The starting design was an antibody Fv directed at a DUF4248 domain-containing protein from Parabacteroides.

Target sequence: MKPTTYSMKELSAMYFPHSSIRSAGVQLKRWFVYNKPLMQALTDAGYYNGQKILTPKQVTLVFDYLGEP

Starting design: VH: EVQLVESGGGLVQPGGSLRLSCAASGFTFSSYAMSWVRQAPGKGLEWVSLIYRSGDGTYYADSVKGRFTISRDNSKNTLYLQMNSLRAEDTAVYYCARIFIRFFVHRFDVWGQGTLVTVSS VL: DIQMTQSPSSLSASVGDRVTITCQASQDVYTLLNWYQQKPGKAPKLLIYDASKLQTGVPSRFSGSGSGTDFTFTISSLQPEDIATYYCQQTYGTVWTFGQGTKVEIK

Co-folded model of the target and the binder:
């Protein structure tokens, strides 16, 4: 899967396809908190709390650290 | 069959340098994070370093930080460990390991046979 | 660094015995803990990941449980081929550490 821009909602649904939209978003953000190296790398790449659309670099980091959905 | 084959170990004097290689076959190397793990003679396992699949995100144990550099060449299916300023306590068998990552969970699911590095006067 | 402490350091048991090894983390690692088996002269082999999930191809006599800081690895009925050293490993922090190992021998 090639990294492109994805929204947080899209990524959450990809990782948690059987959860509600709200539940999927909560779960993905929880994983960001659990993986402190990922959160640091995302922050270094410009990620901020409340960001709705991730850049290709940020998506690459998510896939690298969490694995592709 | 999935294989990891380490090479480049040998005898080196303290303060010297050595470069280890790990040749991967039987899987899509560029899809996996990779790690080095070492084991001193008669001792337990010690994690050394990690590199994520894109080559971004490198991490090191405190004992080697600043002296060792992990890298990869995805076009050659090869993982590297450059070891500088070697010390006697770096004497160990060095394993390369493949990391399968799913939903934040990292598991070292394939290991090479190891290559021996001896640091001695 | 997150320190991992295994107990016991070694044990001797009979074929068929239930064997239990514990691993304590110096801080919360959630379920991000793996168990490995290393037979003499061989590379380590993954048995358990995410605290309790059995790796493909691993016999069901091996199991794991726990979360947070306290983890348990169990061999329900020890077999002769289970002679090995067992290691836990946390993968939560920025430095992924192994326990010191538990050597399992047959009486």
């Amino acid at each position: 899967m090639k990294p492109t821009t994805y929204s947080m909602k899209e990524l959450s649904a990809m990782y948690f396809p059987h959860s509600s939209i709200r539940s999927a978003g909560v779960q993905l953000k929880r994983w960001f908190v659990y993986n402190k190296p990922l959160m640091q790398a995302l922050t270094d790449a410009g990620y901020y709390n409340g960001q709705k659309i991730l850049t290709p670099k940020q998506v690459t980091l998510v896939f690298d650290y969490l694995g592709e959905p | 069959e999935v294989q990891l084959v380490e090479s480049g170990g040998g005898l080196v004097q303290p303060g010297g340098s050595l470069r280890l290689s790990c040749a991967a076959s039987g899987f899509t190397f560029s899809s996996y994070a990779m790690s080095w793990v070492r084991q001193a003679p008669g001792k337990g396992l010690e994690w050394v370093s990690l590199i994520y699949r894109s080559g971004d995100g490198t991490y090191y144990a405190d004992s080697v930080k600043g002296r060792f550099t992990i890298s990869r060449d995805n076009s050659k299916n090869t993982l590297y460990l450059q070891m500088n300023s070697l010390r006697a306590e770096d004497t160990a068998v060095y394993y390369c390991a493949r990391i399968f990552i799913r939903f934040f969970v990292h598991r070292f699911d394939v290991w090479g046979q190891g290559t021996l590095v001896t640091v001695s006067s | 660094d997150i320190q991992m402490t295994q107990s016991p350091s070694s044990l001797s048991a009979s074929v068929g015995d239930r064997v239990t090894i514990t691993c304590q983390a110096s801080q919360d690692v959630y379920t991000l803990l793996n168990w490995y088996q290393q037979k003499p002269g061989k590379a380590p082999k993954l048995l358990i990941y995410d605290a309790s999930k059995l790796q493909t191809g691993v016999p069901s006599r091996f199991s794991g449980s726990g979360s947070g800081t306290d983890f348990t690895f169990t061999i329900s009925s020890l077999q002769p081929e289970d002679i090995a050293t067992y290691y836990c490993q946390q993968t939560y922090g920025t430095v992924w550490t192994f326990g010191q190992g538990t050597k399992v021998e047959i009486k």

Residues are numbered sequentially along each chain. Heavy-chain CDR-H2 lay against target Asp64 and Tyr65, while CDR-H3 hydrogen-bonded to the Leu66 backbone and reached Tyr15 and Trp31. The light chain covered target Tyr34, Lys36 and Pro37. All structures and binding changes came from computation, not measurement. Each candidate was compared with the template, the best design up to that point.

## Candidate 1

Heavy-chain p.Tyr52Arg replaced a ring resting on target Asp64 and Tyr65. The variant was predicted to be a compromised binder. No reliable pose emerged, although a flexible, charged side chain may have suited this surface poorly.

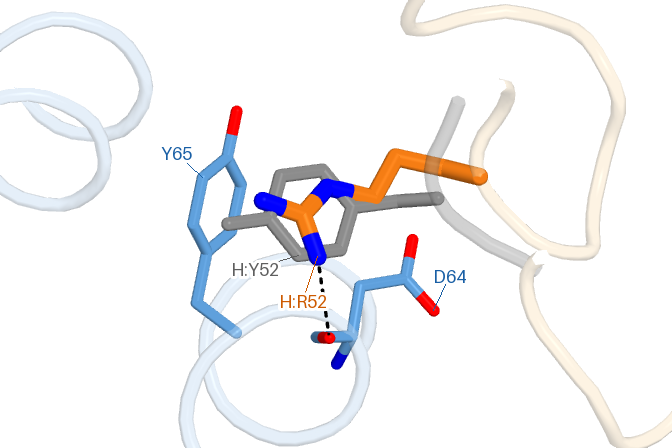
Heavy-chain p.Tyr52Arg near target Asp64 and Tyr65, with the old side chain gray, the new one orange and target residues blue. The close-ups each come from a single predicted structure, whose polar contacts are dashed; the text counts only contacts that most of the models share.

## Candidate 2

Heavy-chain p.Ser54Glu, p.Phe103Leu and p.Phe104Tyr were combined. Ser54 had hydrogen-bonded to target Asp64; the phenylalanines had contacted Tyr15 and Trp31, respectively, and bonded to Leu66 through their backbones. The computed consequence for complex formation was a loss. The pose was uncertain, and repulsion between Glu54 and Asp64 was only one possible cause.

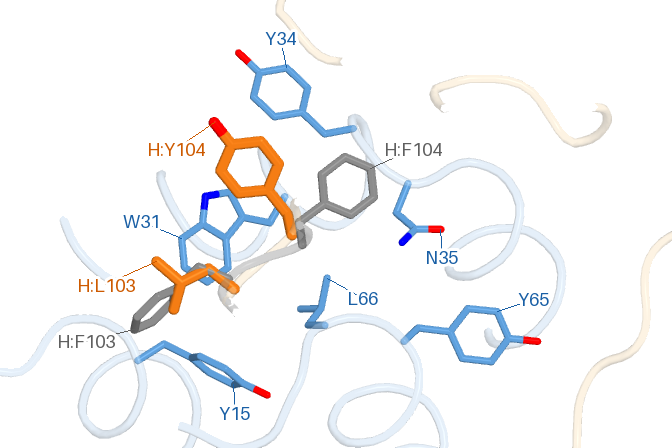
Heavy-chain p.Phe104Tyr and p.Phe103Leu near target Tyr15, Trp31 and Leu66.

## Candidate 3

Heavy-chain p.His106Tyr changed a residue that only grazed target Asn35 and Tyr65. The predicted interaction was stronger than the template's, and the mutation was kept. Tyr106 hydrogen-bonded to Asn35 and the Tyr65 backbone, probably because its hydroxyl reached farther than histidine could.

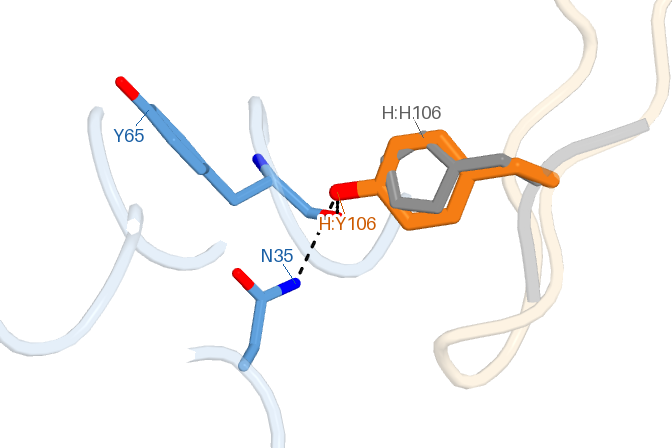
Heavy-chain p.His106Tyr near target Asn35 and Tyr65.

## Candidate 4

Heavy-chain p.Phe104Asn removed a ring then lying against target Trp31, Tyr34, Asn35 and Leu66. The computed outcome was strongly positive for binding, and the mutation was kept. Asn104 retained the Trp31 and Leu66 contacts and hydrogen-bonded to Asn35, suggesting that a compact amide satisfied both the polar and nonpolar parts of this site.

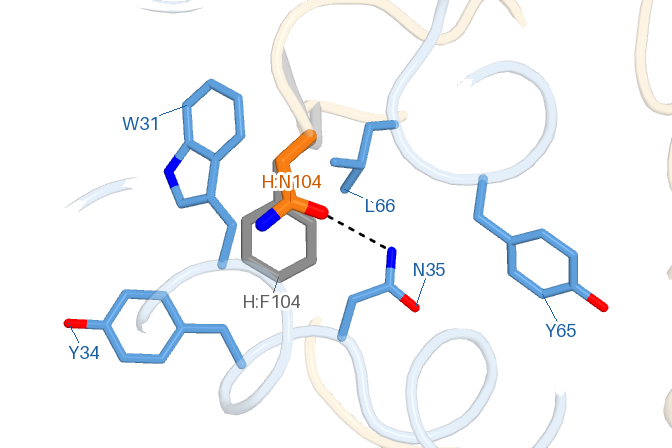
Heavy-chain p.Phe104Asn among target Trp31, Asn35 and Leu66.

## Candidate 5

Heavy-chain p.Asn104Ser shortened that same side chain. The variant was modelled as a severely compromised binder. Serine preserved the hydrogen bonds to target Asn35 and the Leu66 backbone but lost the packing against Trp31 and Leu66, so the site apparently needed filling as well as a polar partner.

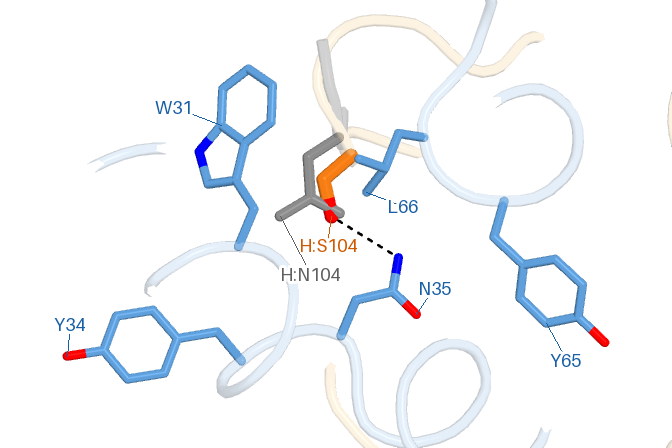
Heavy-chain p.Asn104Ser among target Trp31, Asn35 and Leu66.

## Candidate 6

Heavy-chain p.Ser54Arg replaced a hydrogen-bond partner of target Asp64. It made essentially no difference to predicted complex formation. Arg54 formed a salt bridge with Asp64 and touched Thr60, perhaps offset by contacts that heavy-chain Tyr52 and Arg53 lost.

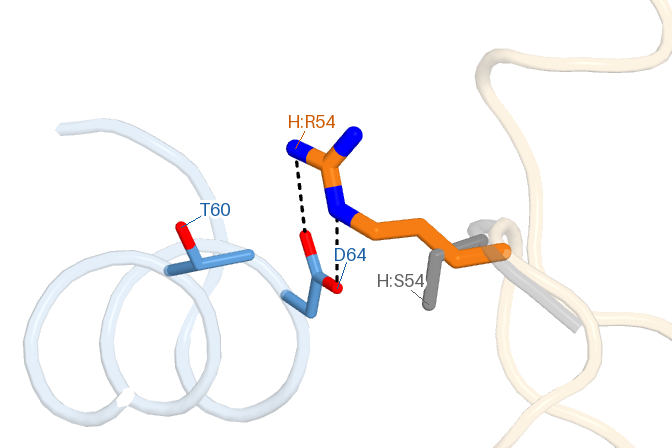
Heavy-chain p.Ser54Arg near target Thr60 and Asp64.

## Candidate 7

Heavy-chain p.Arg102Lys and p.Phe103Arg accompanied light-chain p.Leu32Tyr. Arg102 had skimmed the target's C-terminus, Phe103 had contacted Tyr15, Trp31, Pro69 and the Leu66 backbone, and Leu32 had lacked a steady partner. The modelled interaction was stronger than the template's, and all three were kept.

Lys102 met target Glu68, and light-chain Tyr32 settled against Tyr34. Arg103 preserved the earlier contacts and added hydrogen bonds to the Tyr15 and Glu68 backbones. Heavy-chain Ile101 also bonded to the Glu68 backbone, while Arg53 lost its salt bridge to that residue. Better backbone pairing or the added aromatic contact could have explained the gain.

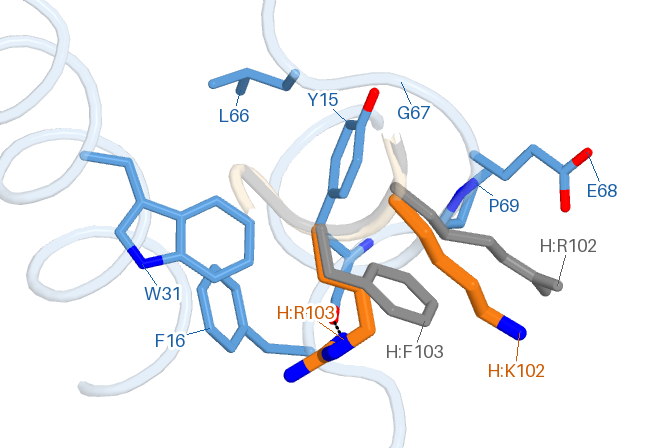
Heavy-chain p.Phe103Arg and p.Arg102Lys near target Tyr15, Trp31, Glu68 and Pro69.

## Candidate 8

Heavy-chain p.Gly57Val, p.Phe100Lys and p.Ile101Lys altered residues that had, respectively, brushed target Tyr65, rested on Glu68, and covered Leu66 and Gly67. The computed outcome was strongly negative for binding. Val57 stayed marginal, Lys100 formed a salt bridge with Glu68, and Lys101 bonded to the Asp64 backbone. However, Ile101's packing disappeared and heavy-chain residues 52–54 lost contacts with Asp64, suggesting that the added charges could not replace a close fit.

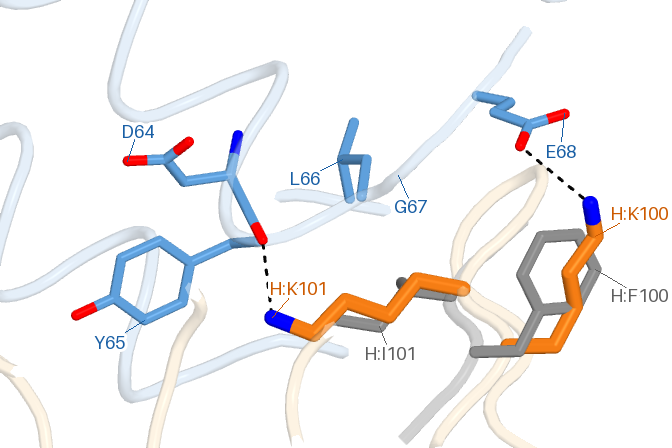
Heavy-chain p.Ile101Lys and p.Phe100Lys along target Asp64 to Glu68.

## Candidate 9

Light-chain p.Tyr92Phe altered a residue that contacted target Tyr34 and hydrogen-bonded to Lys36. The variant was predicted to bind about as well as the template. Phe92 kept only the Tyr34 contact, implying that the hydroxyl contributed little.

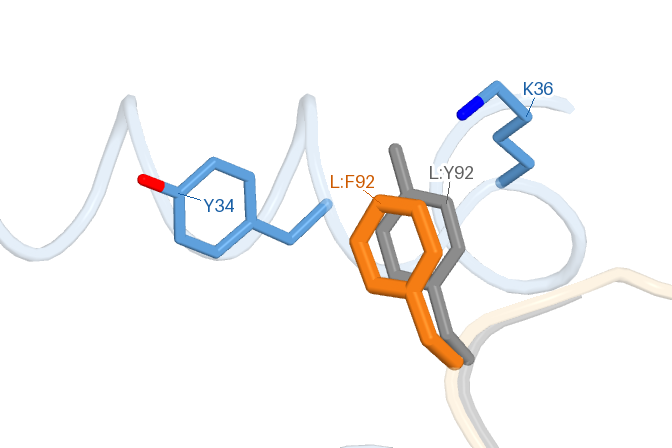
Light-chain p.Tyr92Phe near target Tyr34 and Lys36.

## Candidate 10

Heavy-chain p.Lys102Arg restored the original residue where lysine lay against target Glu68. Computed complex formation was essentially unchanged. Arginine additionally contacted and hydrogen-bonded to Pro69, but either basic residue apparently served, so lysine was an unlikely source of candidate 7's gain.

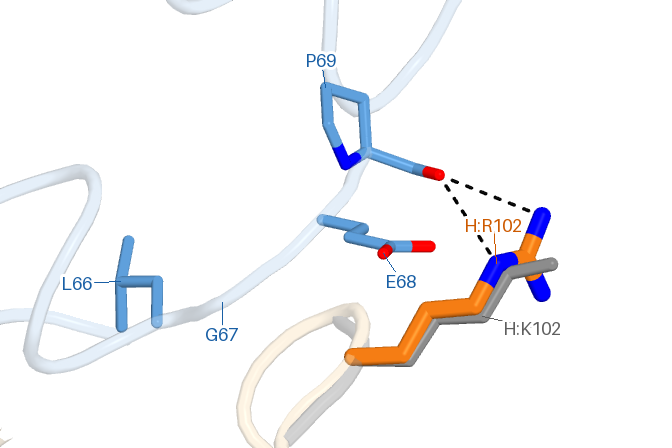
Heavy-chain p.Lys102Arg near target Glu68 and Pro69.

## Candidate 11

Light-chain p.Tyr30Phe modified another ring touching target Tyr34. The predicted interaction roughly matched the template's. The contact persisted, suggesting that it did not depend on the hydroxyl.

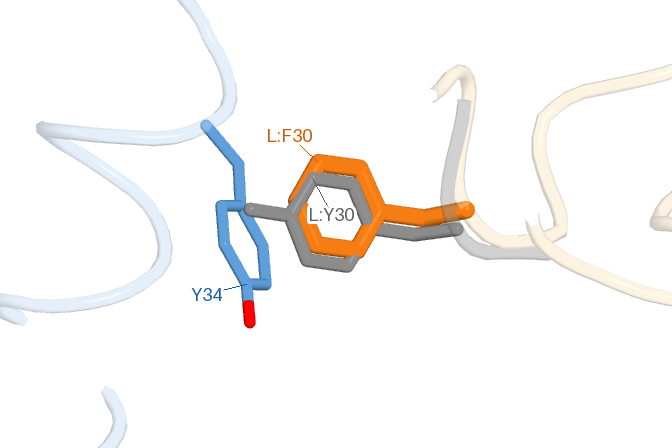
Light-chain p.Tyr30Phe beside target Tyr34.

## Candidate 12

Heavy-chain p.Arg53Asn replaced a salt-bridge partner of target Asp64. The computed outcome was about flat for binding. Asn53 hydrogen-bonded to Asp64 while heavy-chain Ser54 ceased to, so a neutral donor seemed sufficient.

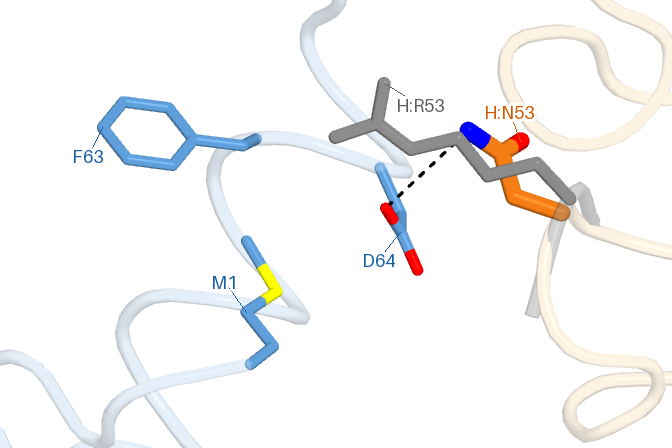
Heavy-chain p.Arg53Asn near target Phe63 and Asp64.

## Candidate 13

Heavy-chain p.Asp56Glu and p.Gly57Gln were combined with light-chain p.Thr94Ser. Asp56 had formed a salt bridge with target Lys57, Gly57 had grazed Tyr65, and Thr94 had rested on Pro37. The variant was modelled as roughly equivalent to the template. The salt bridge survived and Gln57 leaned on Tyr65, possibly balancing a fainter Pro37 contact and the loss of heavy-chain Ser54's hydrogen bond.

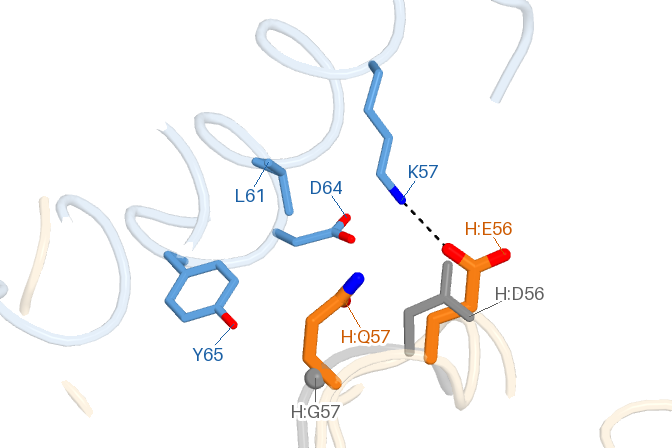
Heavy-chain p.Gly57Gln and p.Asp56Glu near target Lys57 and Tyr65.

## Candidate 14

Heavy-chain p.Arg103Leu shortened a side chain spanning target Tyr15, Trp31 and Pro69. Predicted complex formation showed no real difference. Leu103 kept only Trp31 and the Leu66 backbone bond, but new contacts from heavy-chain Arg53 and Lys102 to the target's C-terminus may have compensated.

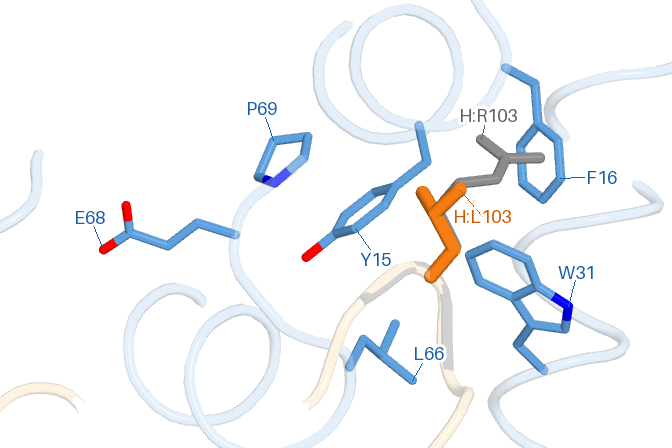
Heavy-chain p.Arg103Leu near target Tyr15, Trp31 and Pro69.

## Candidate 15

Heavy-chain p.Asp56Asn and p.Tyr106Phe were combined with light-chain p.Tyr30Phe. The original residues had, respectively, paired with target Lys57, hydrogen-bonded to Asn35 and Tyr65, and touched Tyr34. The modelled interaction was far weaker than the template's. All three new residues made only glancing contacts. Because p.Tyr30Phe alone had been tolerated, the lost salt bridge, the lost Tyr106 hydrogen bonds or both were probably responsible.

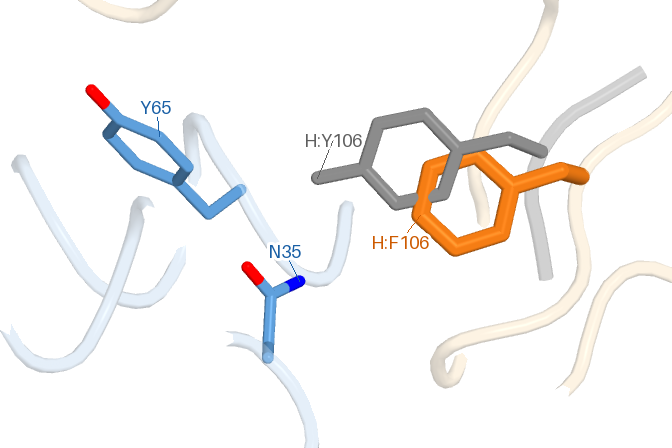
Heavy-chain p.Tyr106Phe near target Asn35 and Tyr65.

## Candidate 16

Heavy-chain p.Arg103Tyr replaced the arginine bonded to the target's Tyr15, Leu66 and Glu68 backbones. The computed effect on binding was roughly neutral. Tyr103 contacted Tyr15, Trp31 and Pro69 but kept only the Leu66 bond. Together with the leucine result, this suggested that arginine was dispensable and pointed indirectly to light-chain Tyr32 in candidate 7's gain.

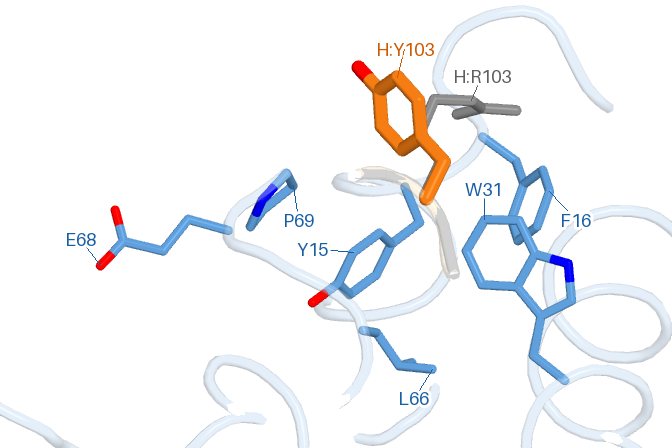
Heavy-chain p.Arg103Tyr near target Tyr15, Trp31 and Pro69.

## Candidate 17

Heavy-chain p.Tyr52Leu replaced the ring against target Asp64 and Tyr65. The variant was predicted to be comparable to the template. Leu52 kept only the Tyr65 contact; given the earlier arginine result, hydrophobic character seemed to matter more than aromaticity.

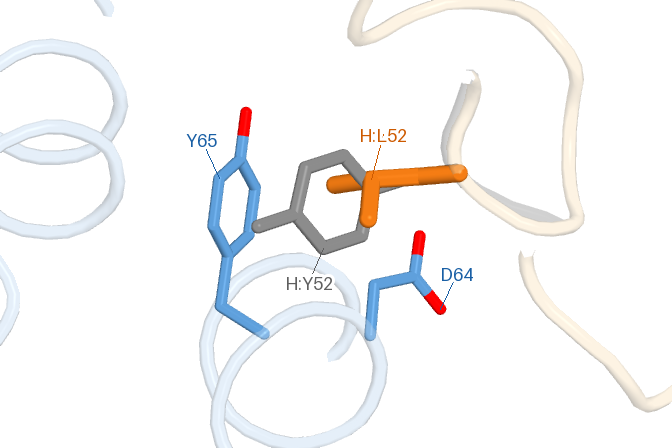
Heavy-chain p.Tyr52Leu near target Asp64 and Tyr65.

## Final design and target preferences

Candidate 7 was the best design, with a confidently modelled interface and predicted binding far better than at the start. It carried heavy-chain p.Arg102Lys, p.Phe103Arg, p.Phe104Asn and p.His106Tyr, plus light-chain p.Leu32Tyr.

Final sequence: VH: EVQLVESGGGLVQPGGSLRLSCAASGFTFSSYAMSWVRQAPGKGLEWVSLIYRSGDGTYYADSVKGRFTISRDNSKNTLYLQMNSLRAEDTAVYYCARIFIKRNVYRFDVWGQGTLVTVSS VL: DIQMTQSPSSLSASVGDRVTITCQASQDVYTYLNWYQQKPGKAPKLLIYDASKLQTGVPSRFSGSGSGTDFTFTISSLQPEDIATYYCQQTYGTVWTFGQGTKVEIK

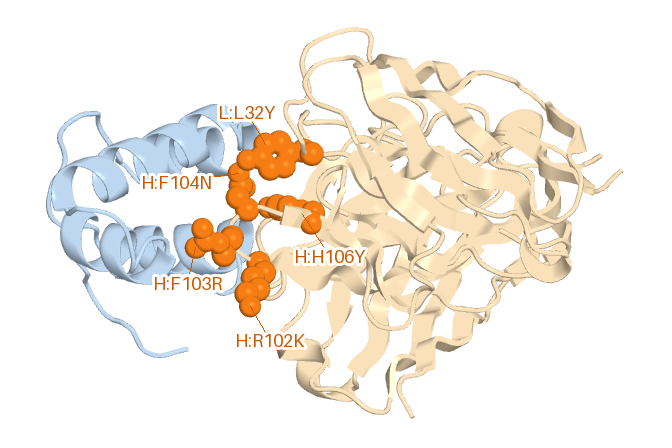
The final complex, with the target pale blue, the binder pale orange and side chains differing from the start as orange spheres.

The predictions favored a CDR-H3 paired with the target's Leu66–Glu68 backbone. The clearest preferences were heavy-chain Asn104, fitting against Trp31 and Leu66 while bonding to Asn35, and heavy-chain Tyr106, whose hydroxyl reached Asn35 and Tyr65. They also favored a hydrophobic residue at heavy-chain 52 beside target Tyr65. Evidence from combined mutations supported nonpolar heavy-chain residues at 100 and 101, an acid at heavy-chain 56 facing Lys57, and light-chain aromatic rings around Tyr34.

Heavy-chain 53, 54, 102 and 103 tolerated the single substitutions tried, as did light-chain 30 and 92, and added salt bridges did not ensure a gain. The predictions argued against heavy-chain Arg52, an undersized residue at 104, the combination placing lysines at 100 and 101, and removing the charge at 56 together with the hydroxyl at 106.